Researcher: The target is a cytoplasmic protein from Zoopagomycota, possibly a single domain of it, with this sequence: MSKTTAANRGTLTVRLIKSFEYRTFKNIVLRDVDFAHTTAGELKARIQTEIHTASGMKPFRTVPYDTLKIYTKAHGAKMANQTNNLIINLDNNEWILSNDHDMLDYHGIGHETEISYYNREAFEQFKHNPEVKW

The starting minibinder is: MSYEEERRIFRELAEELQRILDNDGSDAELEAVLQRFIAELGISGMYRVMQEKFAENNGGKAAAMTEEEFEERLLSEKVEDVAMNMVQNFLQQ

Folding the sequences together gives this model.
Amino acid sequence: MSKTTAANRGTLTVRLIKSFEYRTFKNIVLRDVDFAHTTAGELKARIQTEIHTASGMKPFRTVPYDTLKIYTKAHGAKMANQTNNLIINLDNNEWILSNDHDMLDYHGIGHETEISYYNREAFEQFKHNPEVKW
Amino acid sequence: MSYEEERRIFRELAEELQRILDNDGSDAELEAVLQRFIAELGISGMYRVMQEKFAENNGGKAAAMTEEEFEERLLSEKVEDVAMNMVQNFLQQ
Repeated sequence: MSKTTAANRGTLTVRLIKSFEYRTFKNIVLRDVDFAHTTAGELKARIQTEIHTASGMKPFRTVPYDTLKIYTKAHGAKMANQTNNLIINLDNNEWILSNDHDMLDYHGIGHETEISYYNREAFEQFKHNPEVKW
Repeated sequence: MSYEEERRIFRELAEELQRILDNDGSDAELEAVLQRFIAELGISGMYRVMQEKFAENNGGKAAAMTEEEFEERLLSEKVEDVAMNMVQNFLQQ
């Protein structure tokens, strides 16, 4: 019998965005995430631990990360890169995890979900004039 | 020099930037490699390679950045940001 326990634990890819116009980001892979018992706030804390401890993260330690937004739900990656090759969806505001107390699975986050972590003020400024430089 | 040779030199130096970045190396180490980029390729050669690589990854479309903006970025922005952008656009696409 396949059980919900396996369906509620899995891997997240976190896209740490440093620049929208230069499309500068780095992927962090978080394994064995319990989607039913991890809040958005706890996820942010876990990501911050990776930023400050893992090798190669130095350029990302100065970014004031504050916002999580789903980039691709499980196996939606084909659609995320269809038109303008942006590193973040400009729409889908309902995919922002606006309440740090929400469990991840409340937002439909599961195995192989890709989620962006970024600075909201920088995103809103980019969104007004979304010009990709590189 | 041929474009193929420019691309090869760019790749070798970009791989060196990547190693420095992956190991949390200093800005001074990154600057030294960027000076080698300039010595070996010139700013025009660096720009040409990056534009062609961008076009390969974006359906033939050129990047919006001009050569003058590229040069200004090299001279005025943090070396970590420049290095990371060069590595990501050339090696990680």

Where do they meet?

Modeller: The target offers a strand surface around Lys18 and Arg23 to Phe25, the adjoining Tyr22, a stretch from Ser55 to Phe60, and a tail ending in Lys133 and Trp134. The binder's fifth helix lies against the strands, the loop after its first helix meets Ser55 to Lys58, and its third and fourth helices and their connecting loop gather around Trp134. Every structure and binding outcome here is a prediction from a modelled interface, not a measurement.

Researcher: The first step mutates the binder with Asp22Tyr and Glu80Val. Asp22 hydrogen-bonds through its backbone to the target's Ser55 and Gly56, and Glu80 rests on the target's Pro59. What happens?

Modeller: The pair comes out far behind in the prediction, so the start remains the working design. No reliable bound arrangement emerges, leaving no contacts to explain the loss or assign it to either mutation.

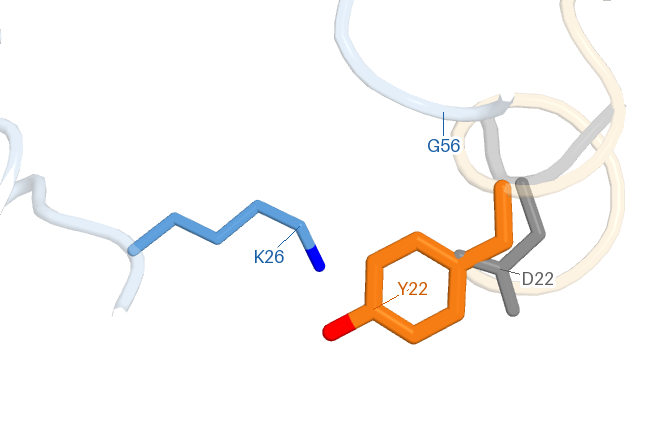
Asp22Tyr near the target's Lys26 and Gly56, with the old side chain gray, the new one orange and target residues blue. Dashes in these pictures mark polar contacts in a single prediction; the text goes by what most predictions agree on, which may be fewer bonds.

Researcher: What about Ala64Thr? This loop alanine only grazes the target's Glu131, Val132 and Lys133.

Modeller: It comes out level in the prediction and is not kept. The threonine hydrogen-bonds to the target's Glu131, but an exposed bond like this may gain little over bonding to water.

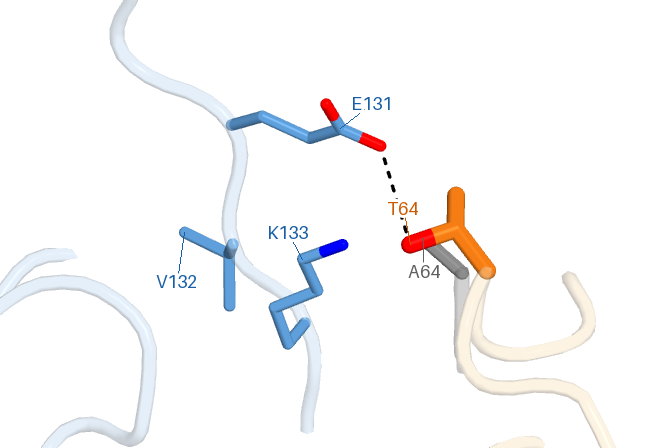
Ala64Thr beside the target's Glu131, Val132 and Lys133.

Researcher: Next are Asp22Thr and Arg73Thr. Asp22 has its backbone bonds, and Arg73, in the fourth helix, lies against the target's Tyr22.

Modeller: The prediction puts this behind, and both are dropped. Thr22 keeps the bond to the target's Gly56 but loses Ser55. Thr73 still meets Tyr22, while the binder's Met65 no longer does. Thinner cover for that ring could contribute, though the mutations cannot be separated.

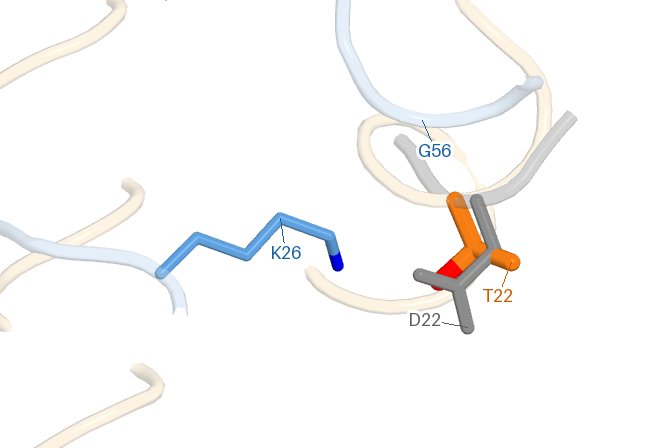
Asp22Thr with the target's Lys26 and Gly56.

Researcher: And Met65Ile with Arg73Tyr? Both old residues touch the target's Tyr22. Met65 also packs against the target's Lys133 and Trp134, and shares a backbone hydrogen bond with Lys133.

Modeller: They finish about even in the prediction, so the start stays. Ile65 retains only Trp134, and Tyr73 lies against Tyr22. The new ring may offset what isoleucine gives up.

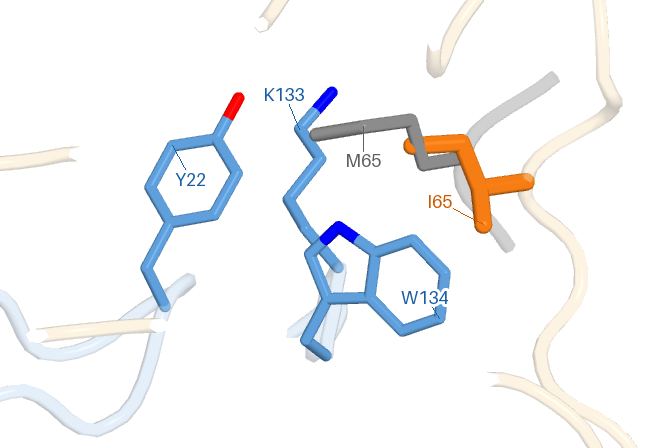
Met65Ile with the target's Tyr22, Lys133 and Trp134.

Researcher: Then comes Met84Tyr, in the fifth helix. The methionine packs against the target's Lys18, Thr24, Pro59 and Phe60.

Modeller: Tyrosine comes out ahead in the prediction and enters the working design. It keeps Thr24, Pro59 and Phe60 and adds a hydrogen bond to the target's Phe25 backbone. A ring tipped with a hydroxyl probably suits a nonpolar patch beside an exposed strand edge. Elsewhere, the binder's Ala64 gains a backbone bond to the target's Lys133, and the binder's Glu69 a salt bridge to it.

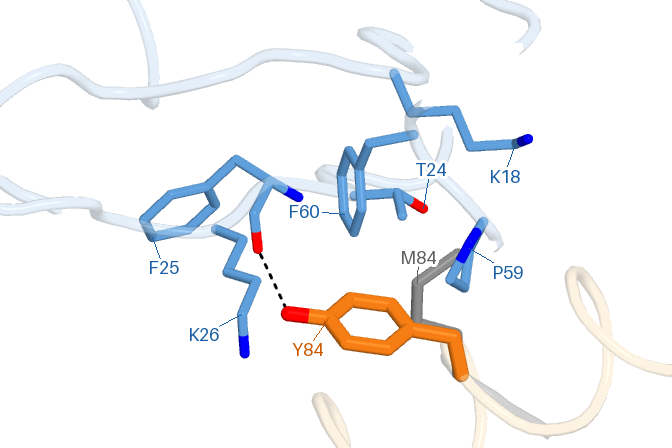
Met84Tyr among the target's Lys18, Thr24, Phe25, Pro59 and Phe60.

Researcher: How do Phe54Asp and Asp81Tyr fare? Phe54, in the third helix, presses on the target's Trp134, and Asp81, in the fifth, forms a salt bridge with the target's Lys18.

Modeller: They fall behind in the prediction and are discarded. The binder shifts: Asp54 pairs with the target's Arg23 while still touching Trp134, and Tyr81 leaves Lys18 for the target's Tyr22 and Trp134. These contacts apparently do not repay the loss of an aromatic neighbour for Trp134 and a charge partner for Lys18.

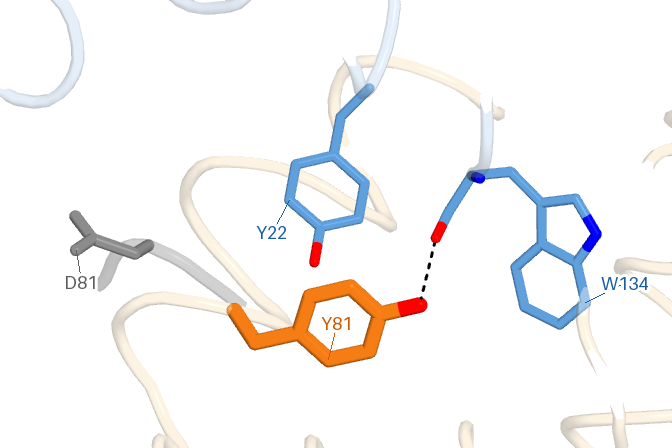
Asp81Tyr with the target's Tyr22 and Trp134, the old binder laid onto the new pose.

Researcher: Now Asp24Ser. This loop aspartate sits against the target's Ser55 and Lys58 and hydrogen-bonds to the Gly56 backbone.

Modeller: That mutation alone comes out far behind in the prediction, so Asp24 stays. Serine hardly reaches the target's Ser55 and Gly56, and a new salt bridge from the binder's Glu80 to Lys58 does not rescue it. Aspartate's extra reach and negative charge likely fit this backbone turn beside a lysine.

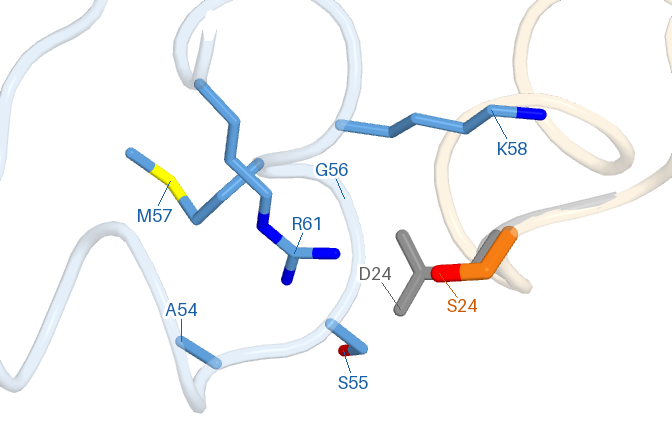
Asp24Ser beside the target's Ser55, Gly56, Met57 and Lys58.

Researcher: What does Tyr84Asp do? It replaces the ring that lies on the target's Thr24, Pro59 and Phe60 and bonds to the Phe25 backbone.

Modeller: It lands far behind in the prediction, and Tyr84 remains. The complex has no dependable pose to inspect. Presumably a short, charged side chain cannot cover the nonpolar patch and is costly to bury there.

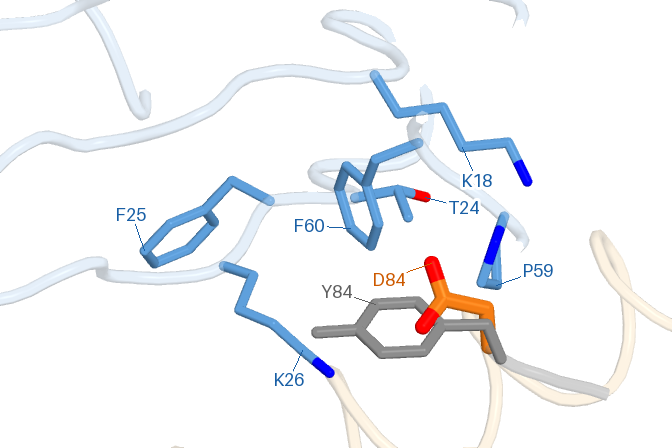
Tyr84Asp with the target's Thr24, Phe25, Pro59 and Phe60.

Researcher: Next, Asp22Leu and Lys78Leu. Asp22 now has just its backbone bond to the target's Ser55, and Lys78, in a loop, brushes the target's Thr62.

Modeller: The prediction is essentially unchanged, and neither is adopted. Leu22 bonds through its backbone to the target's Ser55 and Gly56, while Leu78 makes no lasting contact. Neither original charge seems essential, although the failed pairs involving position 22 leave it unclear what else fits there.

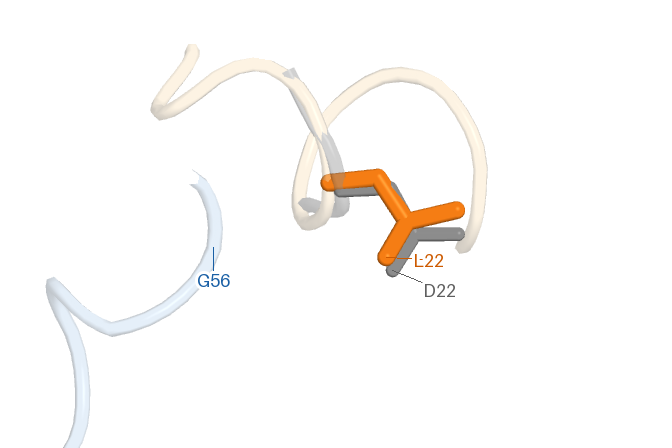
Asp22Leu near the target's Gly56.

Researcher: And Ala64Ser with Val82Ile? Ala64 now touches the target's Glu131 and has its backbone bond to Lys133. Val82, in the fifth helix, has no regular target contact.

Modeller: Together they come out ahead in the prediction, and both join the working design. Ser64 keeps the Lys133 bond and hydrogen-bonds to the target's Glu131 and Val132 backbone, plausibly securing the tail. Ile82 stays off the target but might improve the binder's own packing. Threonine also reached Glu131 without benefit in the starting design, so serine cannot simply take the credit.

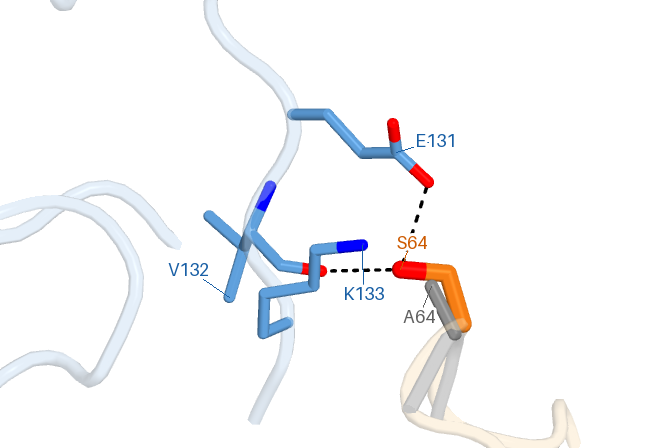
Ala64Ser beside the target's Glu131, Val132 and Lys133.

Researcher: Then Met65Gln and Asn89Asp. Met65 spans the target's Tyr22, Lys133 and Trp134, while Asn89, in the fifth helix, only skims the target's Tyr22, Arg23 and Trp134.

Modeller: This pair ends up behind in the prediction and is set aside. Asp89 hydrogen-bonds to the target's Trp134. Gln65 keeps Trp134 and the backbone bond but stops packing on Tyr22 and Lys133, and the binder's Glu69 loses its salt bridge. A polar amide may fill this space less well than methionine.

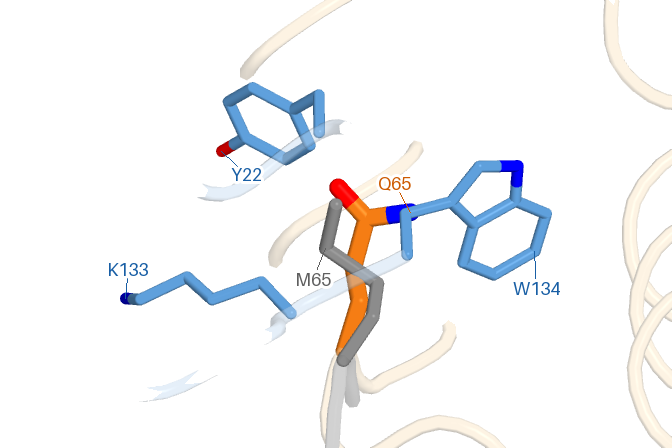
Met65Gln with the target's Tyr22, Lys133 and Trp134.

Researcher: What about Asp27Glu and Tyr84His? Asp27, in the second helix, is just within reach of the target's Lys58, and Tyr84 covers its patch beside the target's Phe25.

Modeller: The prediction leaves them far behind, so both are dropped. Glu27 has no persistent contact. His84 keeps the Phe25 backbone bond and meets the target's Lys26 and Phe60, but gives up Thr24 and Pro59. That suggests the bond needs the larger ring's packing too, though Glu27 may share the blame.

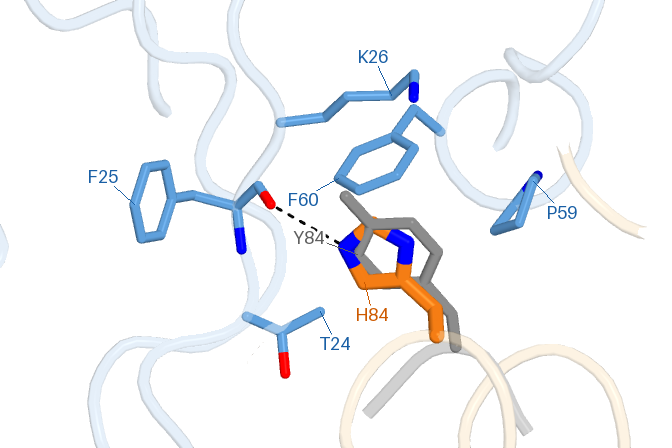
Tyr84His with the target's Thr24, Phe25, Lys26, Pro59 and Phe60.

Researcher: Now Asp81Leu and Tyr84Met, replacing the charge partner of the target's Lys18 and the ring that bonds to the target's Phe25.

Modeller: They come out far behind in the prediction, and neither is kept. Leu81 touches Lys18 without a salt bridge, and Met84 resumes its original packing without the Phe25 bond. Methionine already trailed tyrosine by itself, and losing the charge pair may add to the cost.

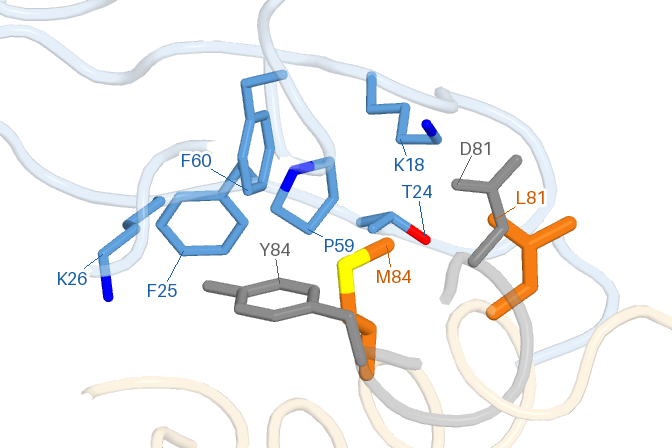
Tyr84Met and Asp81Leu with the target's Lys18, Thr24, Phe25, Pro59 and Phe60.

Researcher: The fourth helix then takes Glu69Val and Arg73Leu. Glu69 pairs with the target's Lys133, and Arg73 lies against the target's Tyr22.

Modeller: In the prediction this falls far behind, leaving the working design as it is. Leu73 still meets Tyr22, but Val69 is out of contact, and the binder's Ser64 loses its bonds to the target's Val132 and Lys133 backbone. A looser hold on the tail is a likely cause, with neither mutation isolated.

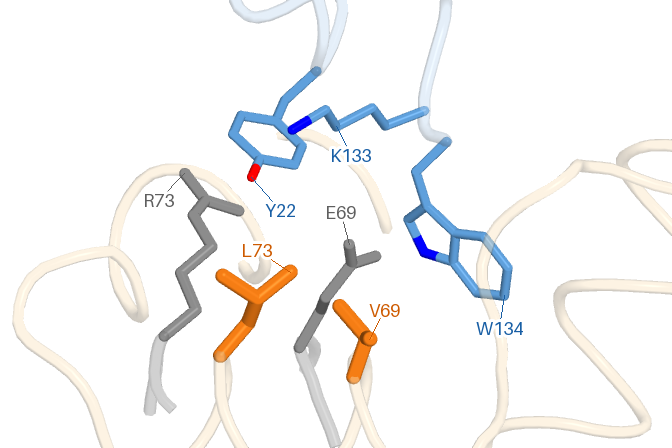
Arg73Leu and Glu69Val with the target's Tyr22, Lys133 and Trp134.

Researcher: What does Met65Ile do alone? The methionine still touches the target's Tyr22, Lys133 and Trp134.

Modeller: It comes out behind in the prediction, so Met65 stays. Isoleucine holds Lys133 and Trp134 but misses Tyr22, and the binder's Ser64 loses its backbone bond to Lys133. Like glutamine, it fails to link the tail with Tyr22, which probably favors a long, flexible, nonpolar chain. Its earlier draw came with Tyr73 and a different working design.

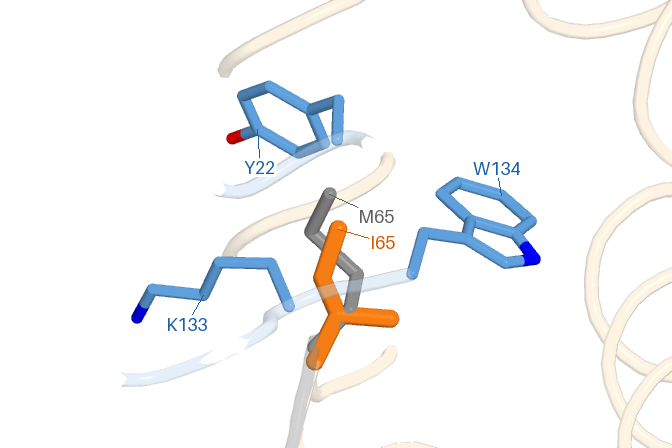
Met65Ile with the target's Tyr22, Lys133 and Trp134.

Researcher: Next are Asn85Asp and Gln88His, in the fifth helix. The binder's Asn85 hydrogen-bonds to the target's Thr24, Trp134 and Tyr22 backbone. Gln88 bonds to the backbone of the target's Arg23 and Phe25 and packs on Phe25.

Modeller: The pair moves ahead in the prediction, and both are carried forward. Asp85 keeps the Trp134 bond and packs on Thr24. His88 preserves glutamine's contacts and adds packing on Thr24. The binder's Asn89 takes over the Tyr22 backbone bond, and its Arg73 now hydrogen-bonds to Tyr22. The gain may belong to this rearranged network as a whole.

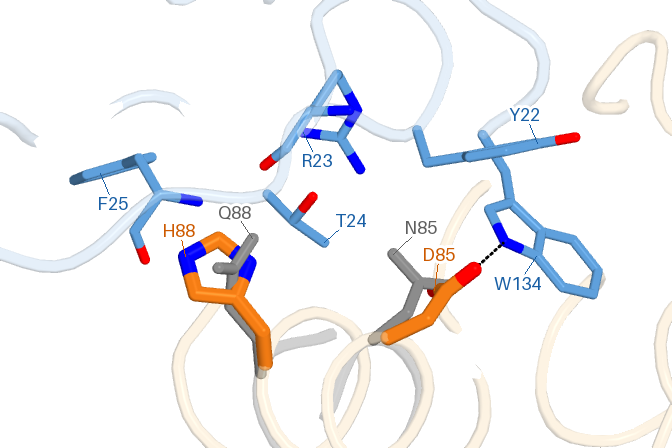
Gln88His and Asn85Asp with the target's Tyr22, Arg23, Thr24, Phe25 and Trp134.

Researcher: And Arg73Tyr with Asp81Trp? Arg73 both packs on and bonds to the target's Tyr22, and Asp81 has its salt bridge to the target's Lys18.

Modeller: These come out behind in the prediction and are not retained. Tyr73 touches the target's Tyr22 and Trp134 without the hydrogen bond. Trp81 lies on the target's Lys18 and Pro59 and bonds to the Pro59 backbone, while the binder's Asp85 pairs with Lys18 instead. The binder's Asp24 and Gly25 lose contacts with the target's Lys58, so the added bulk may disturb the fit.

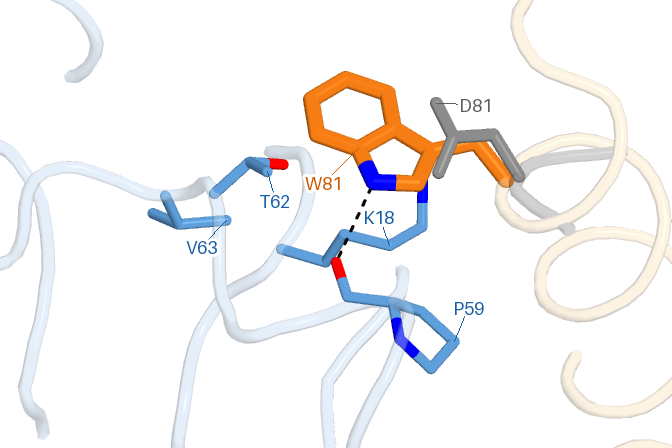
Asp81Trp with the target's Lys18, Pro59 and Thr62.

Researcher: Then Asp22Gly and Asn89Ser. Asp22 now only grazes the target's Lys26, Ser55 and Gly56, while Asn89 hydrogen-bonds to the target's Arg23 and Tyr22 backbone.

Modeller: The prediction places this far behind, and both are dropped. Gly22 remains marginal, and Ser89 loses both bonds, only brushing the target's Trp134. Serine is probably too short for that network, though glycine could also loosen the binder's first helix.

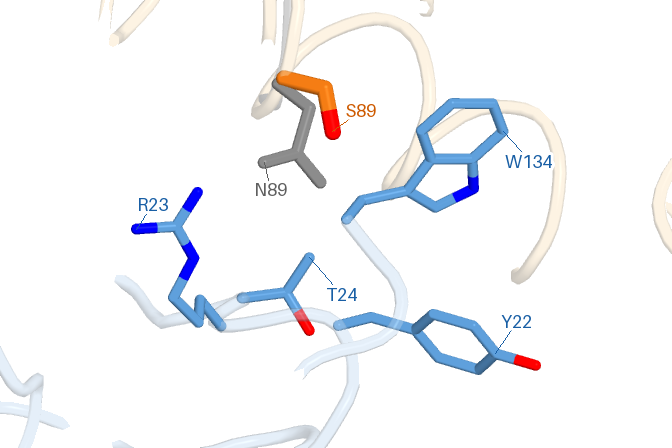
Asn89Ser with the target's Tyr22, Arg23, Thr24 and Trp134.

Researcher: What about Leu75Lys and Asp85His? Leu75, in the fourth helix, makes no sustained target contact. Asp85 rests on the target's Thr24 and bonds to Trp134.

Modeller: They come out far behind in the prediction and are discarded. His85 packs on the target's Tyr22, Thr24 and Trp134 but loses the hydrogen bond, and the binder's Ser64, Glu69 and Phe70 all lose contacts with the tail. The ring may crowd this junction, or Lys75, still off the target, may unsettle the binder's fold.

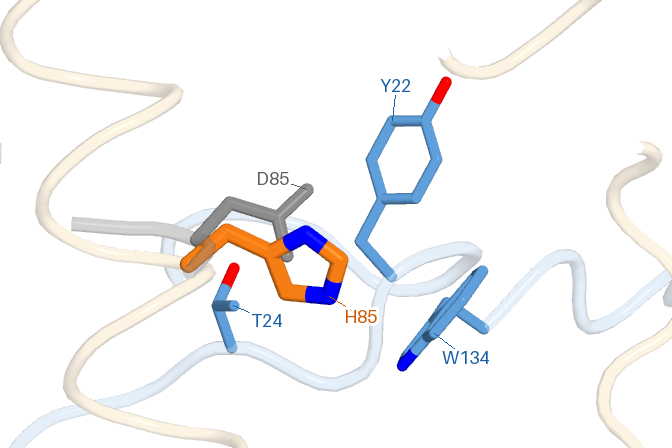
Asp85His with the target's Tyr22, Thr24 and Trp134.

Researcher: Which design is best overall?

Modeller: The one carrying Ala64Ser, Val82Ile, Met84Tyr, Asn85Asp and Gln88His. It comes out far ahead of the start in the prediction, with a confidently modelled interface. Its sequence is: MSYEEERRIFRELAEELQRILDNDGSDAELEAVLQRFIAELGISGMYRVMQEKFAENNGGKAASMTEEEFEERLLSEKVEDIAYDMVHNFLQQ

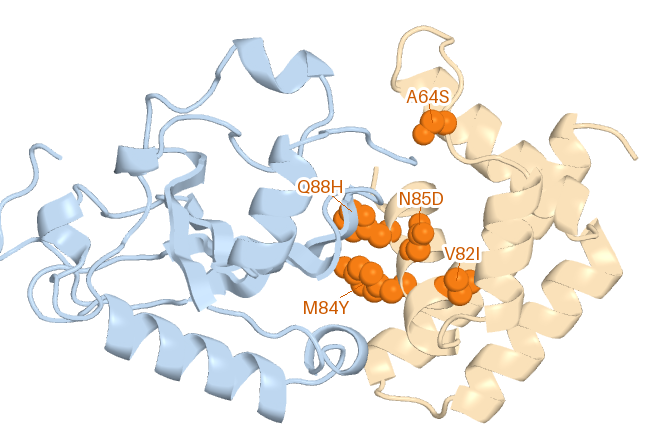
The final complex, with the target pale blue, the binder pale orange and side chains that differ from the start as orange spheres.

Researcher: So what does this target want from a binder?

Modeller: The predictions favor side chains that combine packing with well-placed hydrogen bonds. The clearest single-mutation evidence supports tyrosine at binder position 84, covering the target's Thr24, Pro59 and Phe60 while bonding to the Phe25 backbone; aspartate at 24, against the target's Ser55 to Lys58; and methionine at 65, linking the target's Tyr22 to its tail.

The target's Trp134 sits among the binder's nonpolar Tyr47, Met50, Phe54, Ala63 and Phe70. Paired mutations give less certain support for a small hydroxyl at binder position 64, acids at 69 and 81 facing the target's Lys133 and Lys18, and a polar network of the binder's Arg73, Asp85, His88 and Asn89 around the target's Tyr22 to Phe25 and Trp134.

The predictions argue against shortening the binder's side chains at 24 or 84, burying a charge at 84, or replacing Met65 with a branched or polar residue. More tentatively, they disfavor trading the acids at 69, 81 and 85 for nonpolar or bulky groups, even when those make new contacts.